# A nanobody against a Mycobacteroides DUF4440 protein

The target is a DUF4440 domain-containing protein from Mycobacteroides, possibly a single domain of it.

Target sequence: MTTSEYRPATTAEGHPAAWASAFNTLDPDNTDKFNSEDTIFIPEPGYVLKGPGPLRAAMQEFMNLGLPIQERIRHVYESNGIALVIVDWKVEGEANGEYVSLSGTGADVIQRGSDGRWRYLIDNPFGTA

Starting nanobody, numbered sequentially along the chain: QVQLVESGGGLVQAGGSLRLSCAASGLDIDFRVTGWFRQAPGKEREFVAAISLREDTKYADSVKGRFTISRDNSKNTQYLQMNSLKPEDTAVYYCAASLGYDMDPRGSYAYWGQGTQVTVSS

The two are predicted to dock like this:
Amino acid sequence: MTTSEYRPATTAEGHPAAWASAFNTLDPDNTDKFNSEDTIFIPEPGYVLKGPGPLRAAMQEFMNLGLPIQERIRHVYESNGIALVIVDWKVEGEANGEYVSLSGTGADVIQRGSDGRWRYLIDNPFGTA
Amino acid sequence: QVQLVESGGGLVQAGGSLRLSCAASGLDIDFRVTGWFRQAPGKEREFVAAISLREDTKYADSVKGRFTISRDNSKNTQYLQMNSLKPEDTAVYYCAASLGYDMDPRGSYAYWGQGTQVTVSS
Repeated sequence: MTTSEYRPATTAEGHPAAWASAFNTLDPDNTDKFNSEDTIFIPEPGYVLKGPGPLRAAMQEFMNLGLPIQERIRHVYESNGIALVIVDWKVEGEANGEYVSLSGTGADVIQRGSDGRWRYLIDNPFGTA
Repeated sequence: QVQLVESGGGLVQAGGSLRLSCAASGLDIDFRVTGWFRQAPGKEREFVAAISLREDTKYADSVKGRFTISRDNSKNTQYLQMNSLKPEDTAVYYCAASLGYDMDPRGSYAYWGQGTQVTVSS
């Protein structure tokens, strides 16, 4: 199962850790597995990004920092194959000779697919702002 | 490889104007917050202006009404129009790009240019 190492979680509560493990490989091929064709990304309040190309490009820019993400789940509320995830996240450290400190509280929506795996429907990293 | 390259700095007399440019490569400026910071000798780098993905703008109080940030997305370039310049505007001006949504915290800015010197003489 070598290519399945960074696959989506089989539980809603497992999604944040599984995604963070994929992100921390710094390879967008791994985080792409956590999206579907319907996934949207909200890089700032009120701005919606759609489509696998733009989503991958946005993730690549975060990964270009070369810094790991840290996450702490606040809440996971699951109903009928859909879950609302409230998660604190932080990416910080030295990049390009500068100290970077990015953080937020996400309000994400994840959905269980027909394969039993949870993927983003709405990736909303600044969702409480 | 992300690069932000400033140009347009120089020496100007008080009350004059300058237009700074920042050409970006390796990232697309219309998909993130971009802005300008400045650093005077012996001082911390401070926020000047920023523009968001939705093109909302934010300015430091000291430059409101005098400076205008803008973008030309077809050239992947942002600008800072600086009018009514004062000696206290003397600084190195840095172009910066953020991966966050907050426009003024320095720590949200992940990419920085080399800076361009602006000197305002009395």

All structures here were computed rather than measured, as was every verdict on whether a change strengthened, weakened or maintained binding.

## Contacts around target E44 and E61

Round 1 made the replacement S52L in the binder's CDR2, and it ranked worse than the starting design. S52 had formed a hydrogen bond with target E44, whereas the variant could not be placed reliably on the target. Leucine has no hydroxyl to offer, and its greasy bulk probably sat poorly beside a carboxylate.

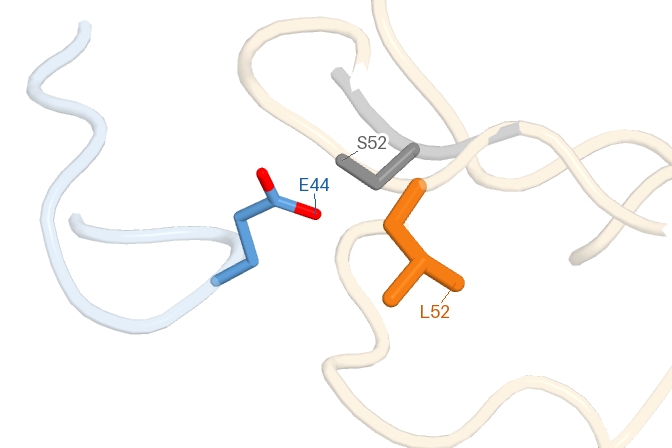
S52L laid onto the earlier pose beside target E44, with the old side chain gray, the new one orange and target residues blue. These views use one predicted model apiece and draw its polar contacts as dashes; only those that persist from model to model count as bonds in the text.

In round 2, L53R in CDR2 and Y101F in CDR3 were together predicted to weaken binding. Binder L53 had rested against target P43, E44 and Y47, with a backbone hydrogen bond to E44, while binder Y101 had covered target E44, P45, F126 and A129. No dependable pose emerged, and the added charge could not be separated from the missing hydroxyl as the cause.

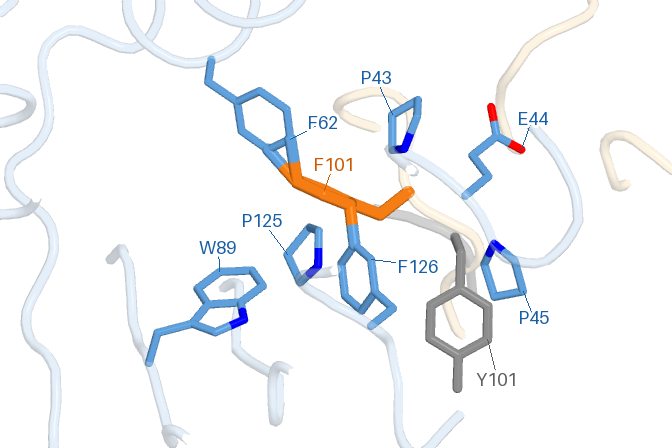
Y101F with target residues including P43, E44, P45 and F126.

R32Y, in CDR1, ranked worse in round 3. The arginine had made a salt bridge with target E61 on a helix, which a neutral tyrosine cannot reproduce. The variant's placement was uncertain, suggesting that the charge pair helped locate the loop.

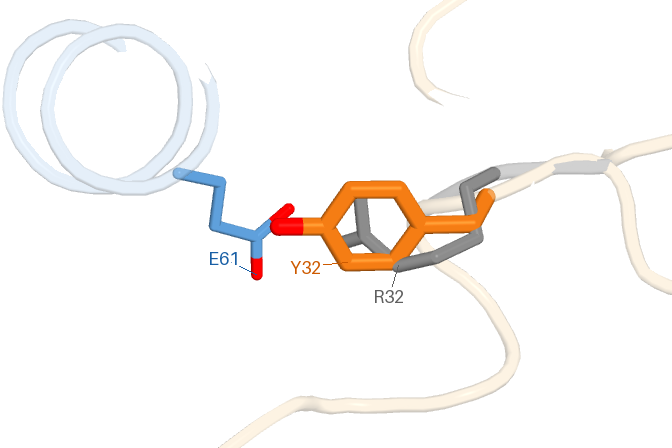
R32Y laid onto the earlier pose beside target E61.

Round 4 combined L53S with Y101T, and predicted binding was reduced. Both replacements put small polar residues where larger ones had met the target loop around E44 and P45, and no convincing complex was modelled. Either could have been responsible, and the starting design remained the running best.

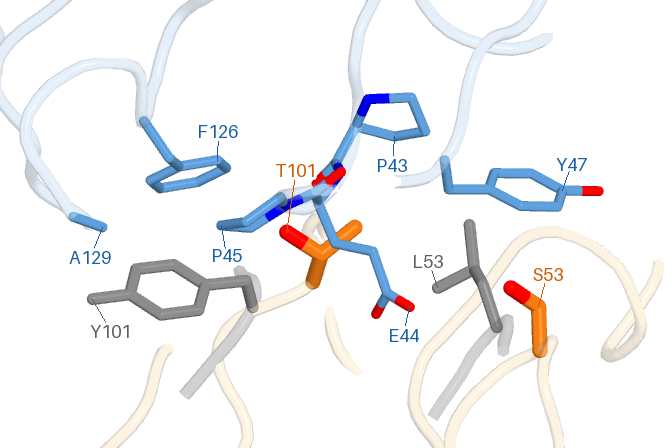
L53S and Y101T laid onto the earlier pose, with target P43, E44, P45, Y47, F126 and A129.

## Side chains in CDR1 and CDR3

Round 5 paired F31Y in CDR1 with S108E in CDR3, which ranked better and became the running best. Binder F31 had only grazed target Y47 and L49, but Y31 settled against L49. Likewise, binder S108 had skimmed target S101 and L102, while E108 lay against L102, presumably through the nonpolar stem of its side chain. Binder R32 also gained a hydrogen bond to the backbone of target A58. The closer fit at either site could account for the gain.

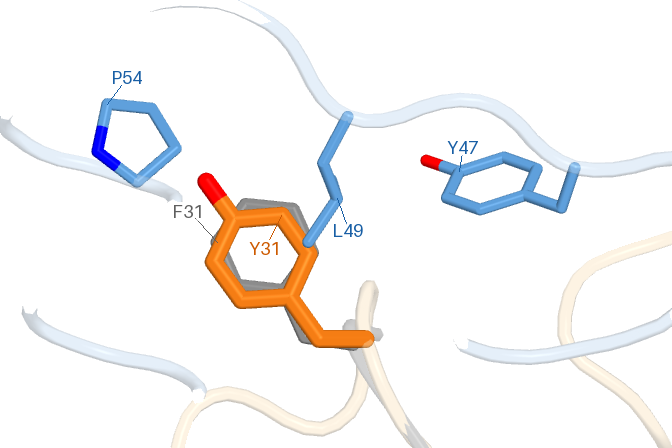
F31Y with target Y47, L49 and P54.

Y101F, made alone in round 6, was predicted to destabilize the complex greatly. The tyrosine had lain across target E44, P45, F126 and A129, and the phenylalanine variant had no trustworthy pose. Only the hydroxyl differed, so that group seemed to matter, although no hydrogen bond had been identified to explain why.

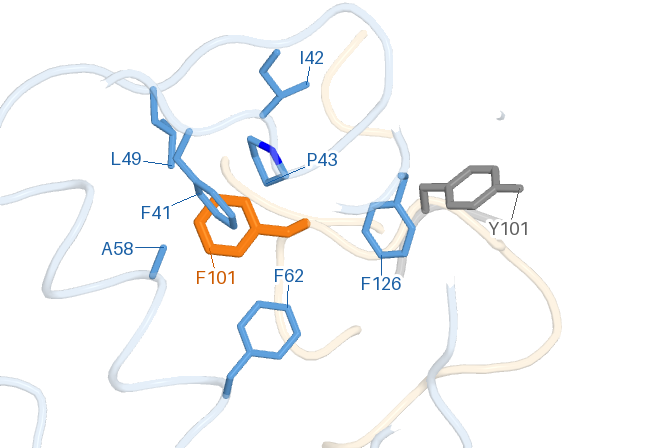
Y101F laid onto the earlier pose, with target residues including P43, F62 and F126.

## CDR2 and the target loop from P43 to Y47

Round 7 introduced L53V and R54K, and the pair ranked far worse. Both original residues had made backbone hydrogen bonds to target E44. In addition, L53 had leaned on target P43, E44 and Y47, and R54 on target G46 and Y47. Although the replacements preserved hydrophobicity and positive charge, respectively, the binder's position became uncertain. Side-chain shape may have mattered at either site.

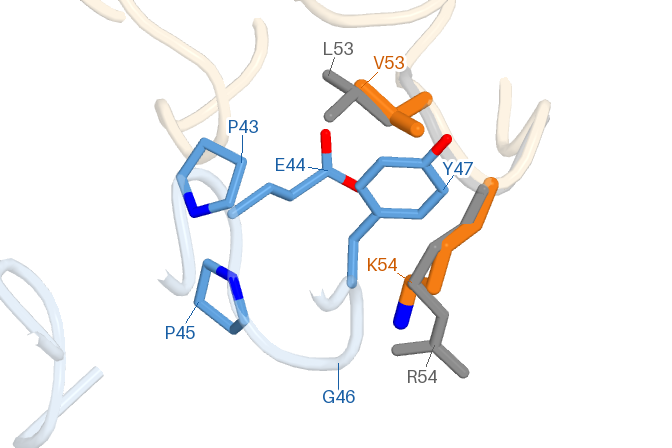
L53V and R54K laid onto the earlier pose, with the target loop from P43 to Y47.

With R54A alone in round 8, predicted binding was sharply reduced and no reliable pose was found. Alanine could in principle keep the backbone hydrogen bond to target E44, so the loss pointed to the arginine side chain. Its reach over target G46 and Y47, or its charge near an acidic loop, was probably useful.

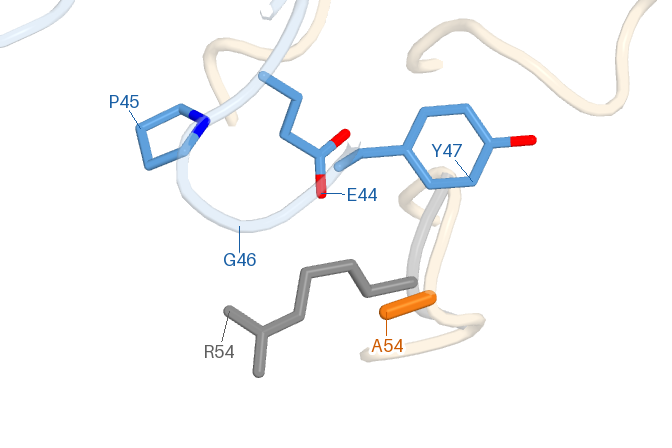
R54A laid onto the earlier pose, with target E44, P45, G46 and Y47.

## The CDR1 aspartates

D30S ranked far better in round 9 and was carried into the running best. Aspartate and serine alike only brushed target Y47, so direct contact did not explain the gain. Next door, however, binder Y31 acquired contacts with target P43 and Y47 and a hydrogen bond to target E61. Binder R32 gave up its hydrogen bond to the target A58 backbone and its packing against E61, and binder L53 moved off target P43. Removing a negative charge near an acidic surface may have let CDR1 settle more favorably.

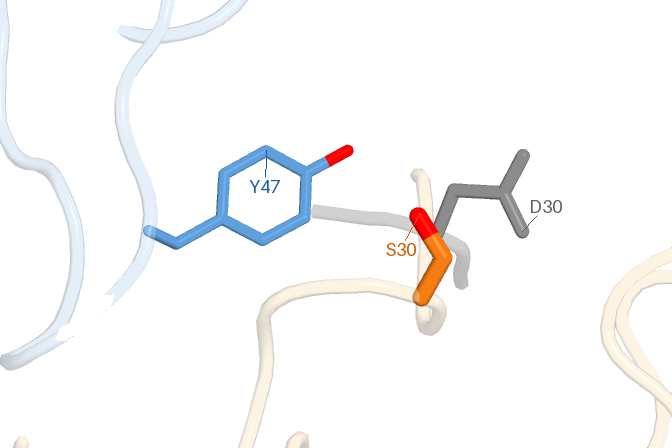
D30S beside target Y47.

In round 10, D28Q was predicted to weaken binding substantially. Both residues made the same backbone hydrogen bond to target E61, leaving the loss unexplained by contacts. Aspartate may have supported the loop's shape. Evidently, removing negative charge from CDR1 was not favorable everywhere.

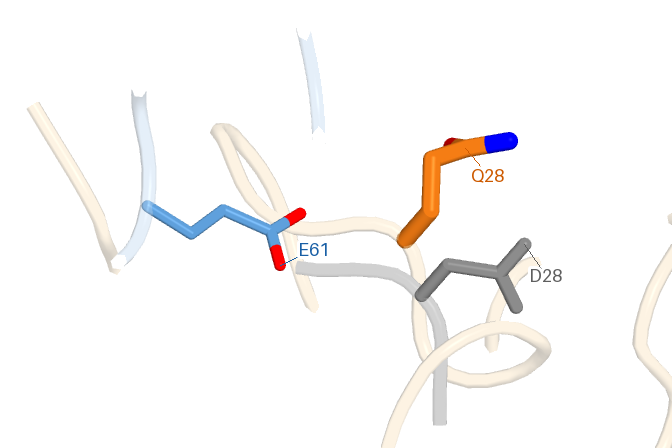
D28Q beside target E61.

## Around the target's loops and strand

Round 11 joined R54K with Y109W in CDR3, and the variant ranked far worse. In the running best, binder R54 only lightly touched target P45 and G46. K54 made fuller contact, lying against target E44 and Y47 and hydrogen bonding to the P45 backbone. Binder position 109 stayed peripheral, trading a glancing contact with target V100 for one with E98.

The pose also shifted. Binder Y31 left target P43 and Y47 for A57 and A58 and lost its hydrogen bond to E61, while binder R32 gained one to the E61 backbone. Displacing Y31 plausibly outweighed the new contacts, but neither replacement could be singled out.

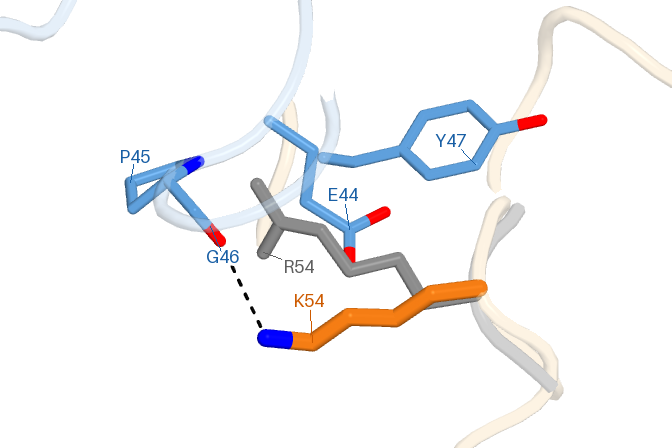
R54K with target E44, P45, G46 and Y47, with the old binder laid onto the new pose.

E108F, in round 12, greatly reduced predicted binding. The glutamate had rested against L102 on the target's strand, and the phenylalanine variant lacked a credible pose. Despite that hydrophobic neighbor, a rigid ring may have fitted less well than a flexible chain with a polar tip.

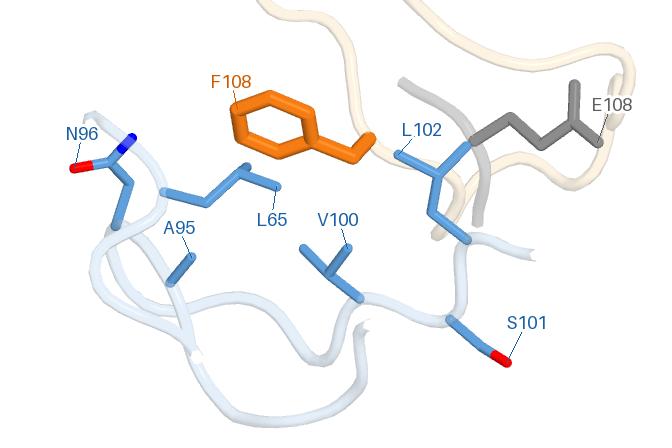
E108F with target residues including L65, V100, S101 and L102.

Round 13 combined L27R in CDR1 with Y101W, and this was predicted to destabilize the complex severely. Binder L27 had lain against target E61, and Y101 against target P45, F126 and A129. Arginine might have paired with E61 and tryptophan might have covered more surface, but no pose was firm enough to show either. The cost could not be divided between them.

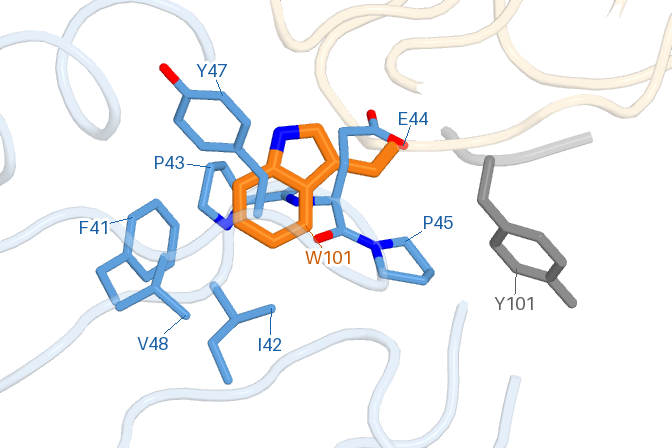
Y101W laid onto the earlier pose, with target residues including P43, E44, P45 and Y47.

L53S, on its own in round 14, ranked better and joined the running best. The leucine had by then offered only packing against target E44 and Y47. Serine kept contact with Y47 and hydrogen bonded to E44 through both backbone and side chain, a small hydroxyl apparently suiting that carboxylate. Binder Y31 gained contact with target A58 and E61, and binder R32 regained its bond to the A58 backbone while losing a salt bridge with target E44. In hindsight, the loss in round 4 may have come from Y101T or from the different surrounding sequence.

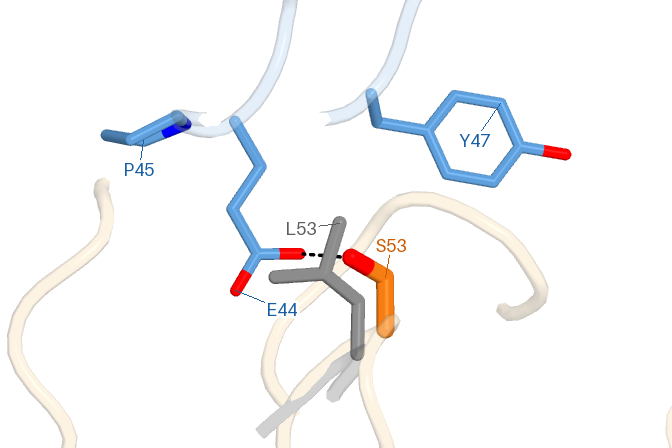
L53S with target E44, P45 and Y47.

In round 15, D28T with Y101T was predicted to weaken binding. Binder T28 kept the backbone hydrogen bond to target E61, while the shorter T101 still touched target P45 and F126 but no longer reached A129. Binder S30 gained a hydrogen bond to target Y47, but S53 lost contact with that residue and R32 lost its bond to the target A58 backbone. Reduced coverage at position 101 was a plausible cause, though losing D28 could also have contributed.

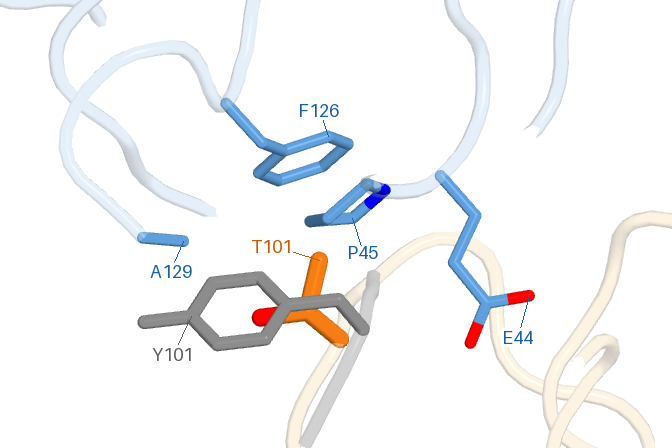
Y101T with target E44, P45, F126 and A129.

Round 16 tried G107S in CDR3, and predicted binding was essentially unchanged. The main-chain hydrogen bond to the backbone of target S101 persisted, and the serine added some contact with that residue. There seemed to be room for a small side chain but little reward for it, and the running best kept glycine.

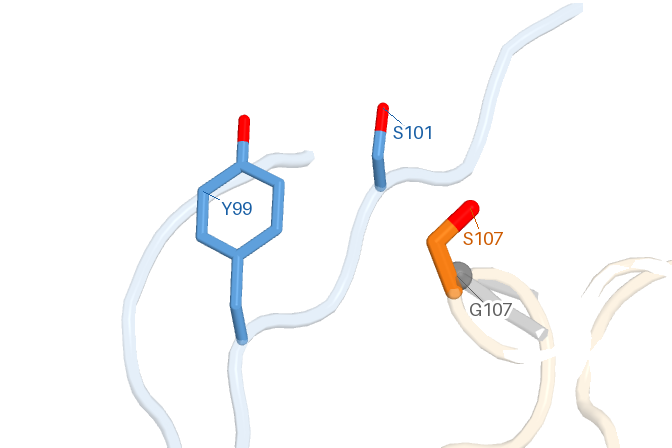
G107S with target Y99 and S101.

## The interface as a whole

The best design carried D30S, F31Y, L53S and S108E. It ranked far better than the start, and its interface was predicted with confidence.

Its sequence: QVQLVESGGGLVQAGGSLRLSCAASGLDISYRVTGWFRQAPGKEREFVAAISSREDTKYADSVKGRFTISRDNSKNTQYLQMNSLKPEDTAVYYCAASLGYDMDPRGEYAYWGQGTQVTVSS

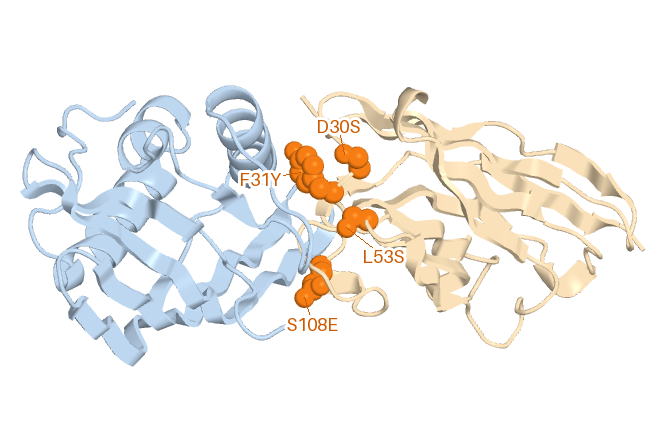
The final complex, with the target pale blue, the binder pale orange and side chains that differ from the start as orange spheres.

The predictions favored a binder that answered the target's glutamates with hydroxyls and positive charges. At target E61, this meant an arginine at binder position 32 and a tyrosine at 31, whose ring also contacted target P43, Y47, L49 and A58. At target E44, it meant a small hydrogen-bonding residue at binder position 53. The predictions also favored keeping binder R54, bonded to the target P45 backbone, and Y101, spread over target P45, F126 and A129.

Along the target's strand, the modelled binder used a backbone hydrogen bond from G107 to target S101, where serine served about as well, and placed E108 against target L102. Binder L99, A110 and Y111 covered the patch around target L65, while binder R45, R106 and W112 met target E98. None of those residues was varied, so their importance rested on the modelled contacts alone.

The predictions favored serine over aspartate at binder position 30 and disfavored S52L, R32Y, R54A, D28Q and E108F. Every variant that replaced Y101 also ranked worse, though only phenylalanine was tested alone.